Tuning a minibinder against an RNA polymerase alpha domain protein

The starting design is a 90-residue helical minibinder that rests its second, third and fourth helices against a bacterial protein containing an RNA polymerase alpha subunit C-terminal domain. All structures and outcomes here are computed predictions, not measurements.

The target sequence: MVKRERTLRICPVGHRYYKSTDCGTCPKCEQENKPSEGFLSRLSSPACNALINAGITELAQLADYTEKEILKLHGIGPATLPTLKHALAEKGLDFKS

The starting binder: SSRFVRKLLDFVRDNADELRDIIRGMSDLDGMAALEAFIYNNDPDLWDDYRDARLAIVDKYEDSSSSAMRAALMRFLRMLMRRVRRVLFN

Predicted complex (target, then binder):
Amino acid sequence: MVKRERTLRICPVGHRYYKSTDCGTCPKCEQENKPSEGFLSRLSSPACNALINAGITELAQLADYTEKEILKLHGIGPATLPTLKHALAEKGLDFKS
Amino acid sequence: SSRFVRKLLDFVRDNADELRDIIRGMSDLDGMAALEAFIYNNDPDLWDDYRDARLAIVDKYEDSSSSAMRAALMRFLRMLMRRVRRVLFN
């Protein structure tokens, strides 16, 4: 059984952060890699990363998915749906029905 | 479910100082999005419980329109935020 206190971690690009788990995710890398514009910039980092990891980086790609499919992505919560639906609507798009 | 809501409110009480600073002045939607990110980053078991609660709503509305499902999800979020604000701000 491995029990961990918050310990200093150094990610592959040199960021310093504290975590109590062996999760390889660097929060500073996630924030720095988050797009600075477009619909992804309007999302929380977990929601943004969930879409990027699913290969969804453009609104036209997002429109290929149903709302139910998007809600199944692990880092997506329902509070993200209105933001996504609004972004699609700005481009005359909608989730797949 | 009511079990998830009790767990959520306990988590909010345990993190009240930080969550107060995060949520103060936000709309219900923005506040709930911030709370979702906070849960995800700090309590993966509670995140899974939250995921289960919303998927139960999604399943309940499987044969309904997307707008009906979305409305149900937004009512759920507004209810959660009302309870959370009561804990944080009285």

The binder wraps around a target loop, H74 to G77, and the helix that follows, which carries P78, A79 and P82. Binder helix 2 also reaches the target's P46, while helices 3 and 4 extend to its E67 and K68. Each variant makes one change to the current lead, the best design so far, and is compared with it.

The first change is W47Y, in binder helix 3. The tryptophan lies against target H74, G75 and I76 and hydrogen-bonds to the backbone of H74. Predicted binding worsens, and the starting design stays. Tyrosine still touches H74 and G75 but loses I76 and the hydrogen bond. The binder's E36 also loses its bond to target A79, suggesting that the disturbance spreads along the interface.

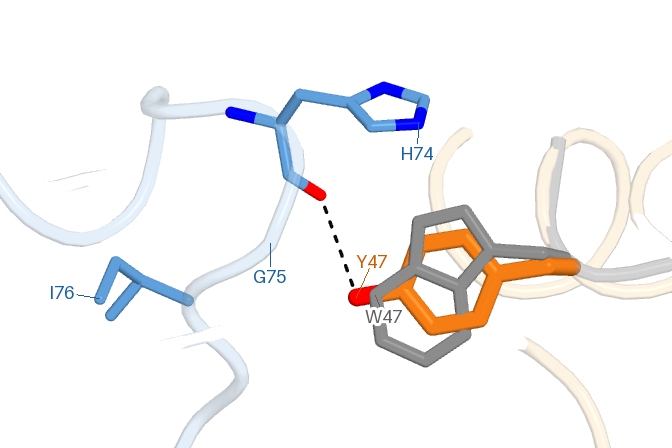
W47Y beside target H74, G75 and I76, with the old side chain in gray, the new one in orange and target residues in blue. Dashes in these pictures mark polar contacts in a single prediction; only those that persist from model to model count as bonds in the text.

Next is L73F, in helix 4, where the leucine rests on target P78. This variant is modelled as a large step back and is dropped. Phenylalanine keeps P78 and reaches target L71, but binder residues E36, Y40 and W47 each lose some packing. The larger ring probably pushes its neighbours out of their fit.

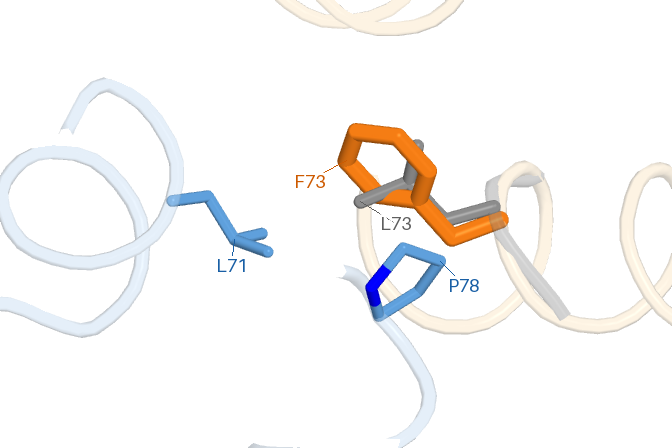
L73F with target L71 and P78.

E36I replaces a helix 2 glutamate that lies against target G77 and A79 and hydrogen-bonds to the A79 backbone. The change is expected to weaken the complex greatly and is not kept. The variant cannot be placed reliably on the target, so its contacts are unknown. Backbone NH groups at the start of a helix often need an outside acceptor, which glutamate can supply and isoleucine cannot, and that may be the cause.

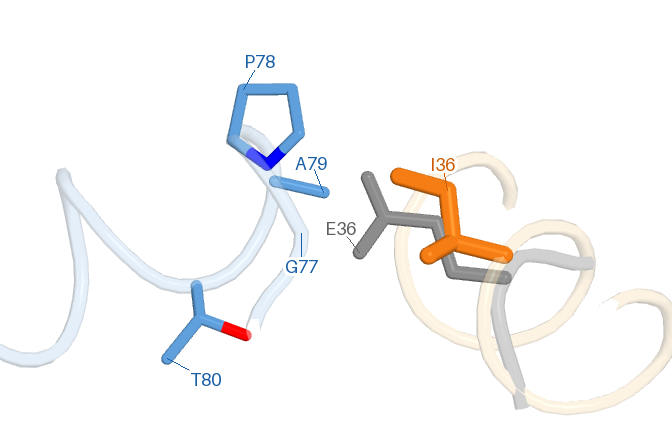
E36I laid onto the earlier design's pose, with target G77, P78, A79 and T80.

R70H alters a helix 4 arginine that forms a salt bridge with target E67 and also presses against the positively charged target K85. Incorporating it is predicted to boost affinity, and this variant becomes the current lead. Histidine hydrogen-bonds to E67 and touches target L81, while the binder's S66 gains its own bond to E67. A likely benefit is holding that part of the target without placing like charges together.

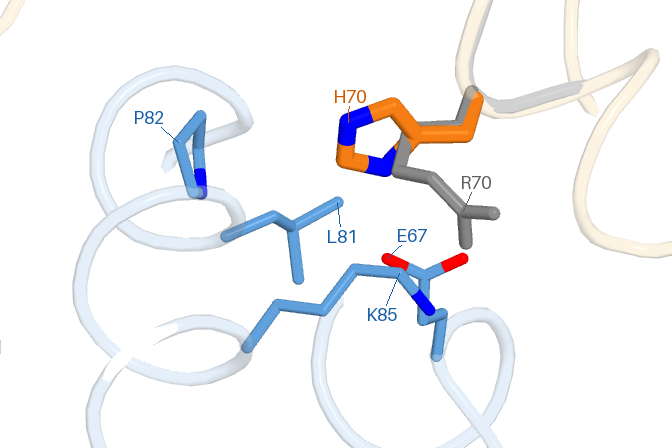
R70H among target E67, L81, P82 and K85.

With H70 in place, M32L changes a helix 2 methionine that contacts target A79. On this prediction, binding would be much weaker, so methionine stays. Leucine only grazes A79, binder S66 and H70 lose their bonds to target E67, and binder M74 leaves target P82. The shorter, branched side chain may make the binder sit differently.

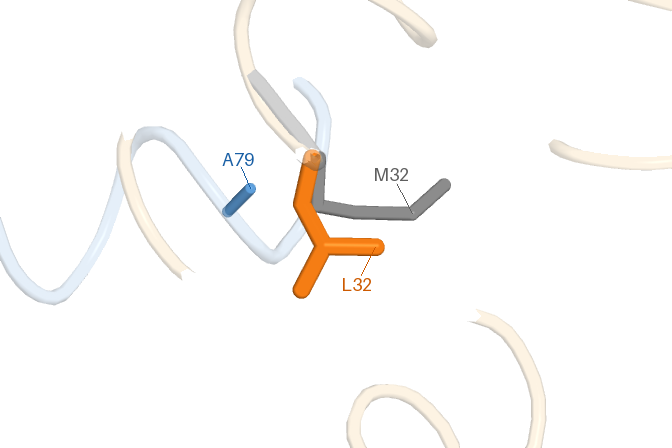
M32L next to target A79.

W47Y is now tried on the lead carrying H70, where the tryptophan still covers target H74 to I76 and bonds to the H74 backbone. Computed binding worsens sharply, and the change is discarded. Tyrosine bonds to the backbone of target G75, and binder E62 gains a salt bridge with target K72. Yet binder E36 again loses its bond to target A79, and binder M32 its contact there, losses that apparently outweigh the gains.

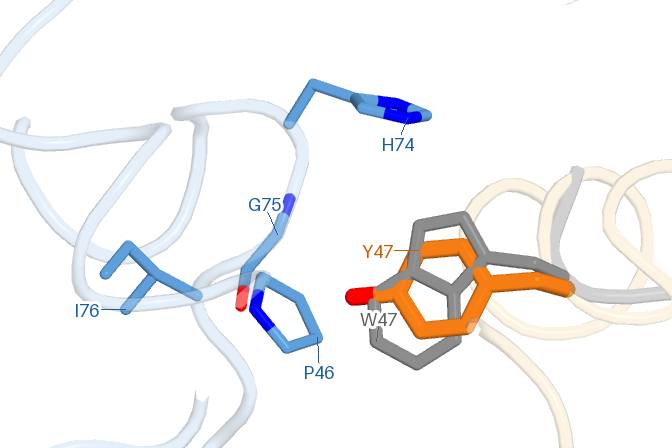
W47Y with target P46, H74, G75 and I76.

R54Y, in helix 3, replaces an arginine that lies along target G77 and P78 and hydrogen-bonds to the backbone of target I76. The result is a predicted improvement, and the current lead now carries both R70H and R54Y. Tyrosine preserves those interactions and adds packing against target L71, although binder W47 slips off target H74. A rigid ring tipped with a hydroxyl plausibly suits this mix of nonpolar surface and exposed backbone better than a flexible, charged chain.

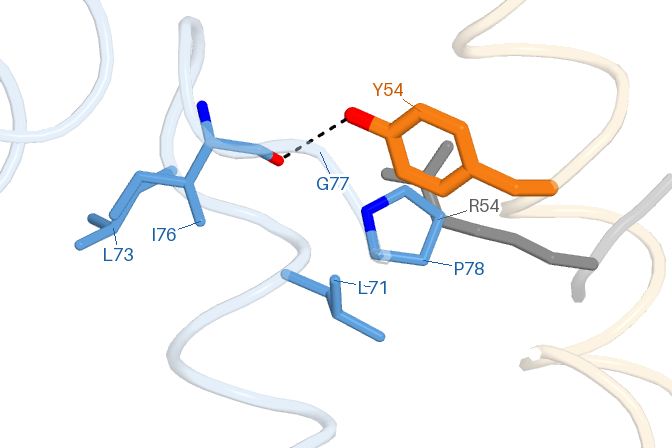
R54Y among target L71, L73, I76, G77 and P78.

E62Y falls in the loop after helix 3, where the glutamate's backbone hydrogen-bonds to target K68. It is expected to leave the complex about as strong, and the lead stands. Tyrosine makes the same bond, as one might expect of an interaction that does not use the side chain.

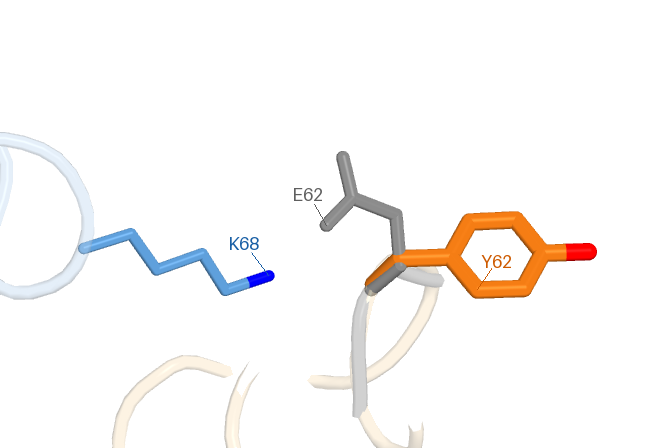
E62Y beside target K68.

E62R reverses the charge of that same glutamate, with its backbone bond to target K68. Incorporating arginine hardly alters predicted affinity, so E62 remains. The new residue only brushes K68, which suggests that this contact contributes little.

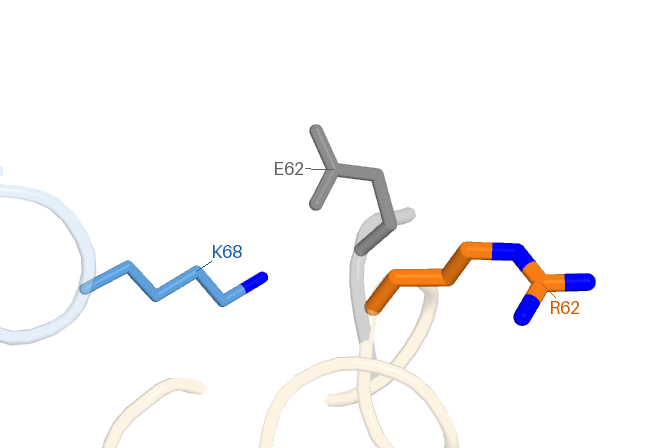
E62R beside target K68.

W47N puts a small polar residue in place of the tryptophan, which in the current lead touches target G75 and I76. On this prediction, binding would be about the same, and the change is not adopted. Asparagine makes no lasting contact, and binder D48 loses its bond to target H74. However, binder E36 and R51 gain bonds to the target backbone at G77 and L73 respectively, which may compensate for the missing ring.

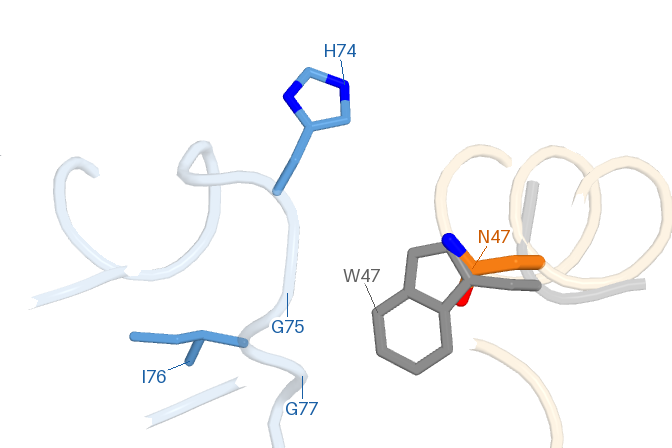
W47N with the target loop from H74 to G77.

W47K trades the same tryptophan, against target G75 and I76, for lysine. Here modelled binding worsens, and W47 stays. Like asparagine, lysine has no stable contact and costs binder D48 its bond to target H74. This time binder Y40 loses H74 too, and the new backbone bonds do not appear, which could explain the difference.

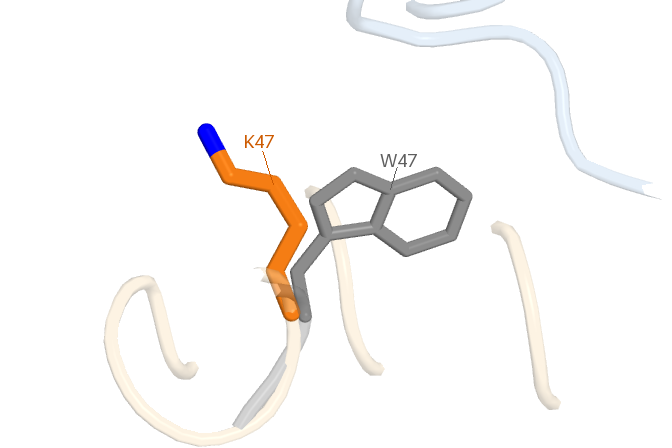
W47K, with no target residue near enough to be drawn.

L29E introduces a charge in helix 2, where the leucine leans on target P82. The variant is computed to be roughly level with the current lead, which is retained. Glutamate still touches P82, presumably through its nonpolar stem. Polar contacts appear elsewhere, with target R6 and K19, but bring no evident gain.

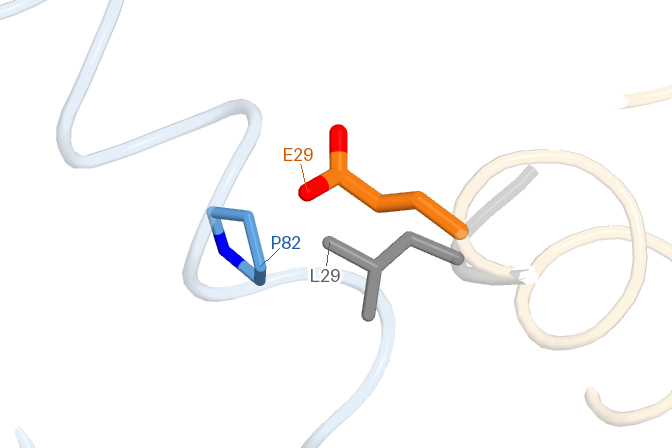
L29E next to target P82.

D48Q replaces a helix 3 aspartate that hydrogen-bonds to target H74. The strength of the complex is expected to stay much the same, and the lead holds. Glutamine finds no consistent partner, while binder R51 picks up a bond to the backbone of target L73. Either the aspartate's bond matters little or the new one offsets its loss.

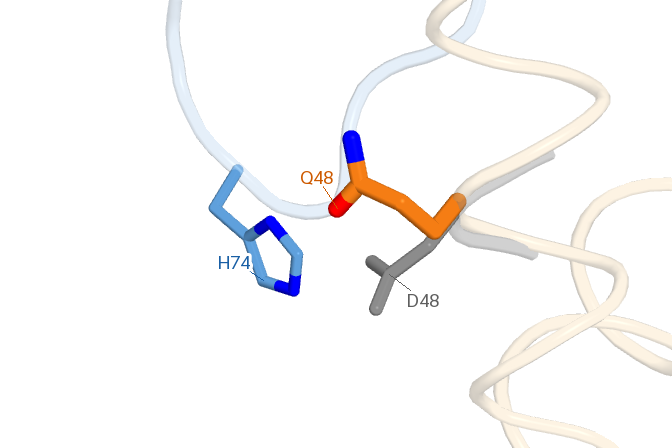
D48Q beside target H74.

Y61F removes the hydroxyl from a helix 3 tyrosine whose backbone bonds to target K68. The change has little effect on predicted affinity and is not carried forward. Phenylalanine keeps the backbone bond, so the hydroxyl seems dispensable.

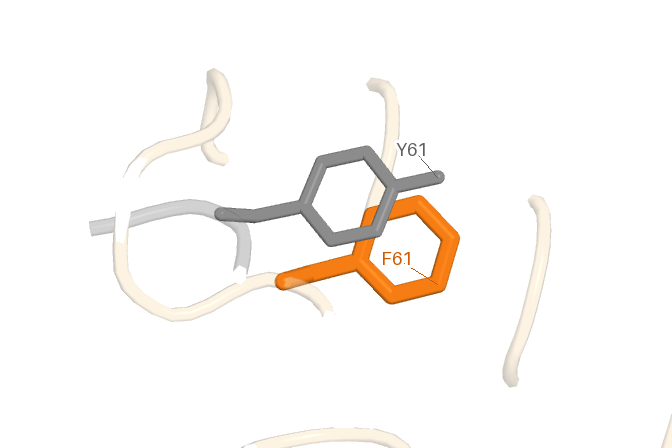
Y61F, with no target residue close enough to show.

E36Y puts an aromatic ring where the helix 2 glutamate meets target G77 and bonds to the backbone of target A79. On this prediction, binding would be far weaker, so glutamate stays. Tyrosine gives up both residues and bonds to the backbone of target G75 instead, while binder W47 loses target I76. Taken with E36I, this suggests that the position needs an acceptor placed precisely at the start of the target helix.

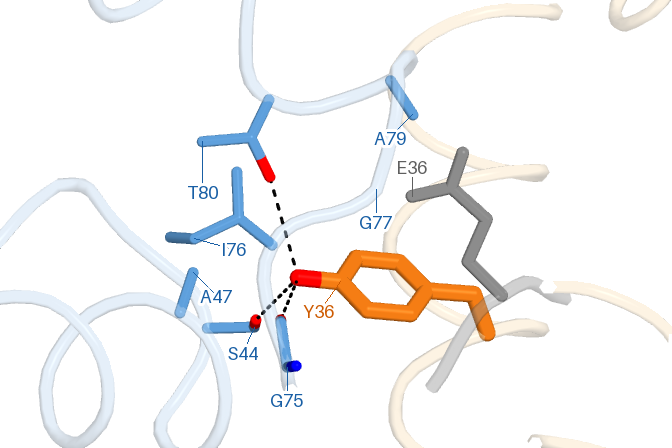
E36Y with nearby target residues, including G75, I76, G77 and A79.

Y50M exchanges a helix 3 tyrosine resting on target P78 for methionine. The prediction is a large regression from the current lead, and the variant is set aside. Methionine still touches P78, but binder L73 and L77 no longer do. The ring may organise the whole nonpolar cluster around the proline in a way a flexible chain cannot.

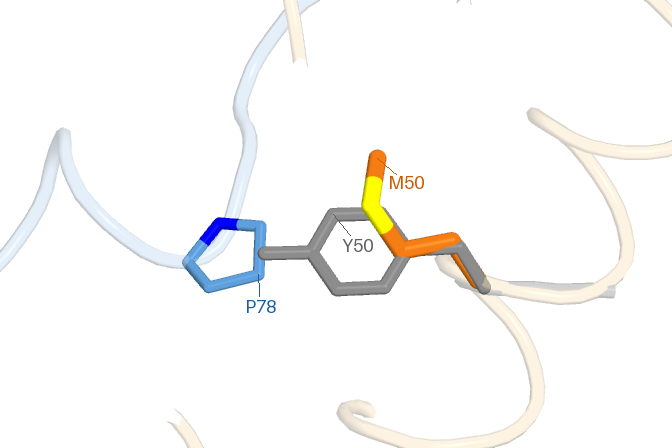
Y50M next to target P78.

S64Y enlarges a binder loop serine that only skims target K68. Predicted binding holds about steady, and the lead is unchanged. Tyrosine does not settle against the target, so its extra surface probably goes unused. Contacts gained elsewhere, with target R6, K19 and P78, make no clear difference.

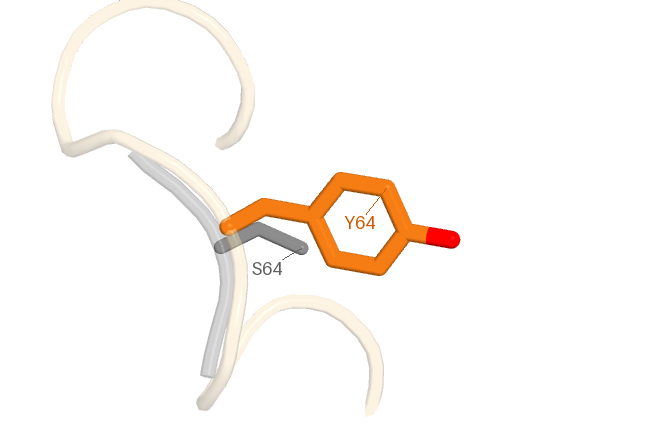
S64Y, with no target residue within drawing range.

L29I swaps the helix 2 leucine on target P82 for its isomer. The complex is expected to be about equally strong, and leucine is kept. Isoleucine maintains the P82 contact, while binder A33 takes over from M32 against target A79. As with L29E, the position appears tolerant.

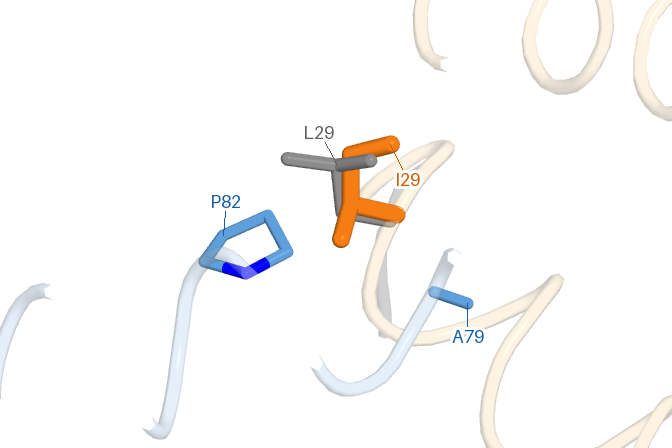
L29I with target A79 and P82.

H70M replaces the helix 4 histidine that hydrogen-bonds to target E67. Incorporating methionine leaves computed affinity about where it was, so H70 stays. Methionine forgoes the bond and lies against target L81 and P82. Since it does as well without that bond, the earlier gain from R70H may owe more to removing the positive charge beside target K85.

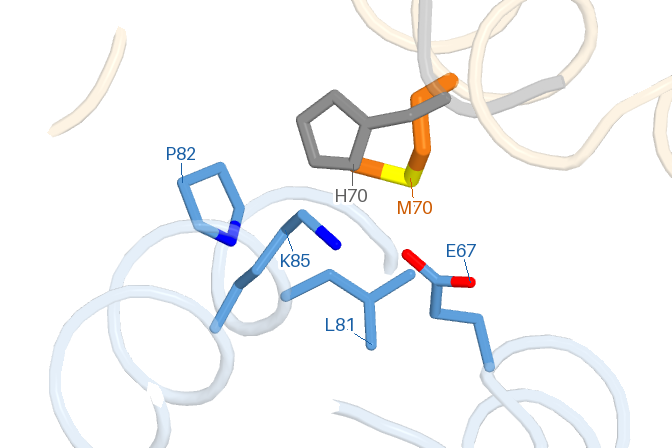
H70M among target E67, L81, P82 and K85.

The best design overall is the starting binder with R70H and R54Y. It is predicted to bind far better than the start, and its interface is modelled with confidence.

The final binder: SSRFVRKLLDFVRDNADELRDIIRGMSDLDGMAALEAFIYNNDPDLWDDYRDAYLAIVDKYEDSSSSAMHAALMRFLRMLMRRVRRVLFN

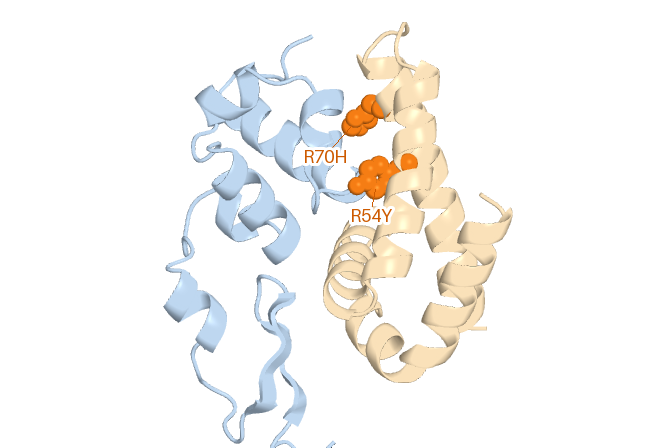
The whole final complex, with the target in pale blue, the binder in pale orange and the changed side chains, Y54 and H70, as orange spheres.

The predictions favor a binder that closely fits the point where the target's loop turns into a helix, from G77 to A79. At binder position 36 they favor glutamate, bonded to the target's A79 backbone, over isoleucine or tyrosine. Around target P78 they favor a snug cluster of binder side chains: tyrosine at 50, leucine at 73, and a tyrosine at 54 that both packs and bonds to backbone. Methionine is preferred to leucine at binder position 32, beside target A79. At binder position 70, near target K85, histidine or methionine suits better than a positively charged arginine.

Binder positions 29, 48, 61, 62 and 64 accept the changes tried without clear predicted gain or loss. Position 47 is more selective: tryptophan and asparagine fare alike once Y54 is present, while tyrosine and lysine fall behind in the leads where they are tried. Above all, the predictions advise against disturbing the fit around target P78 and A79, even when a change offers new contacts elsewhere.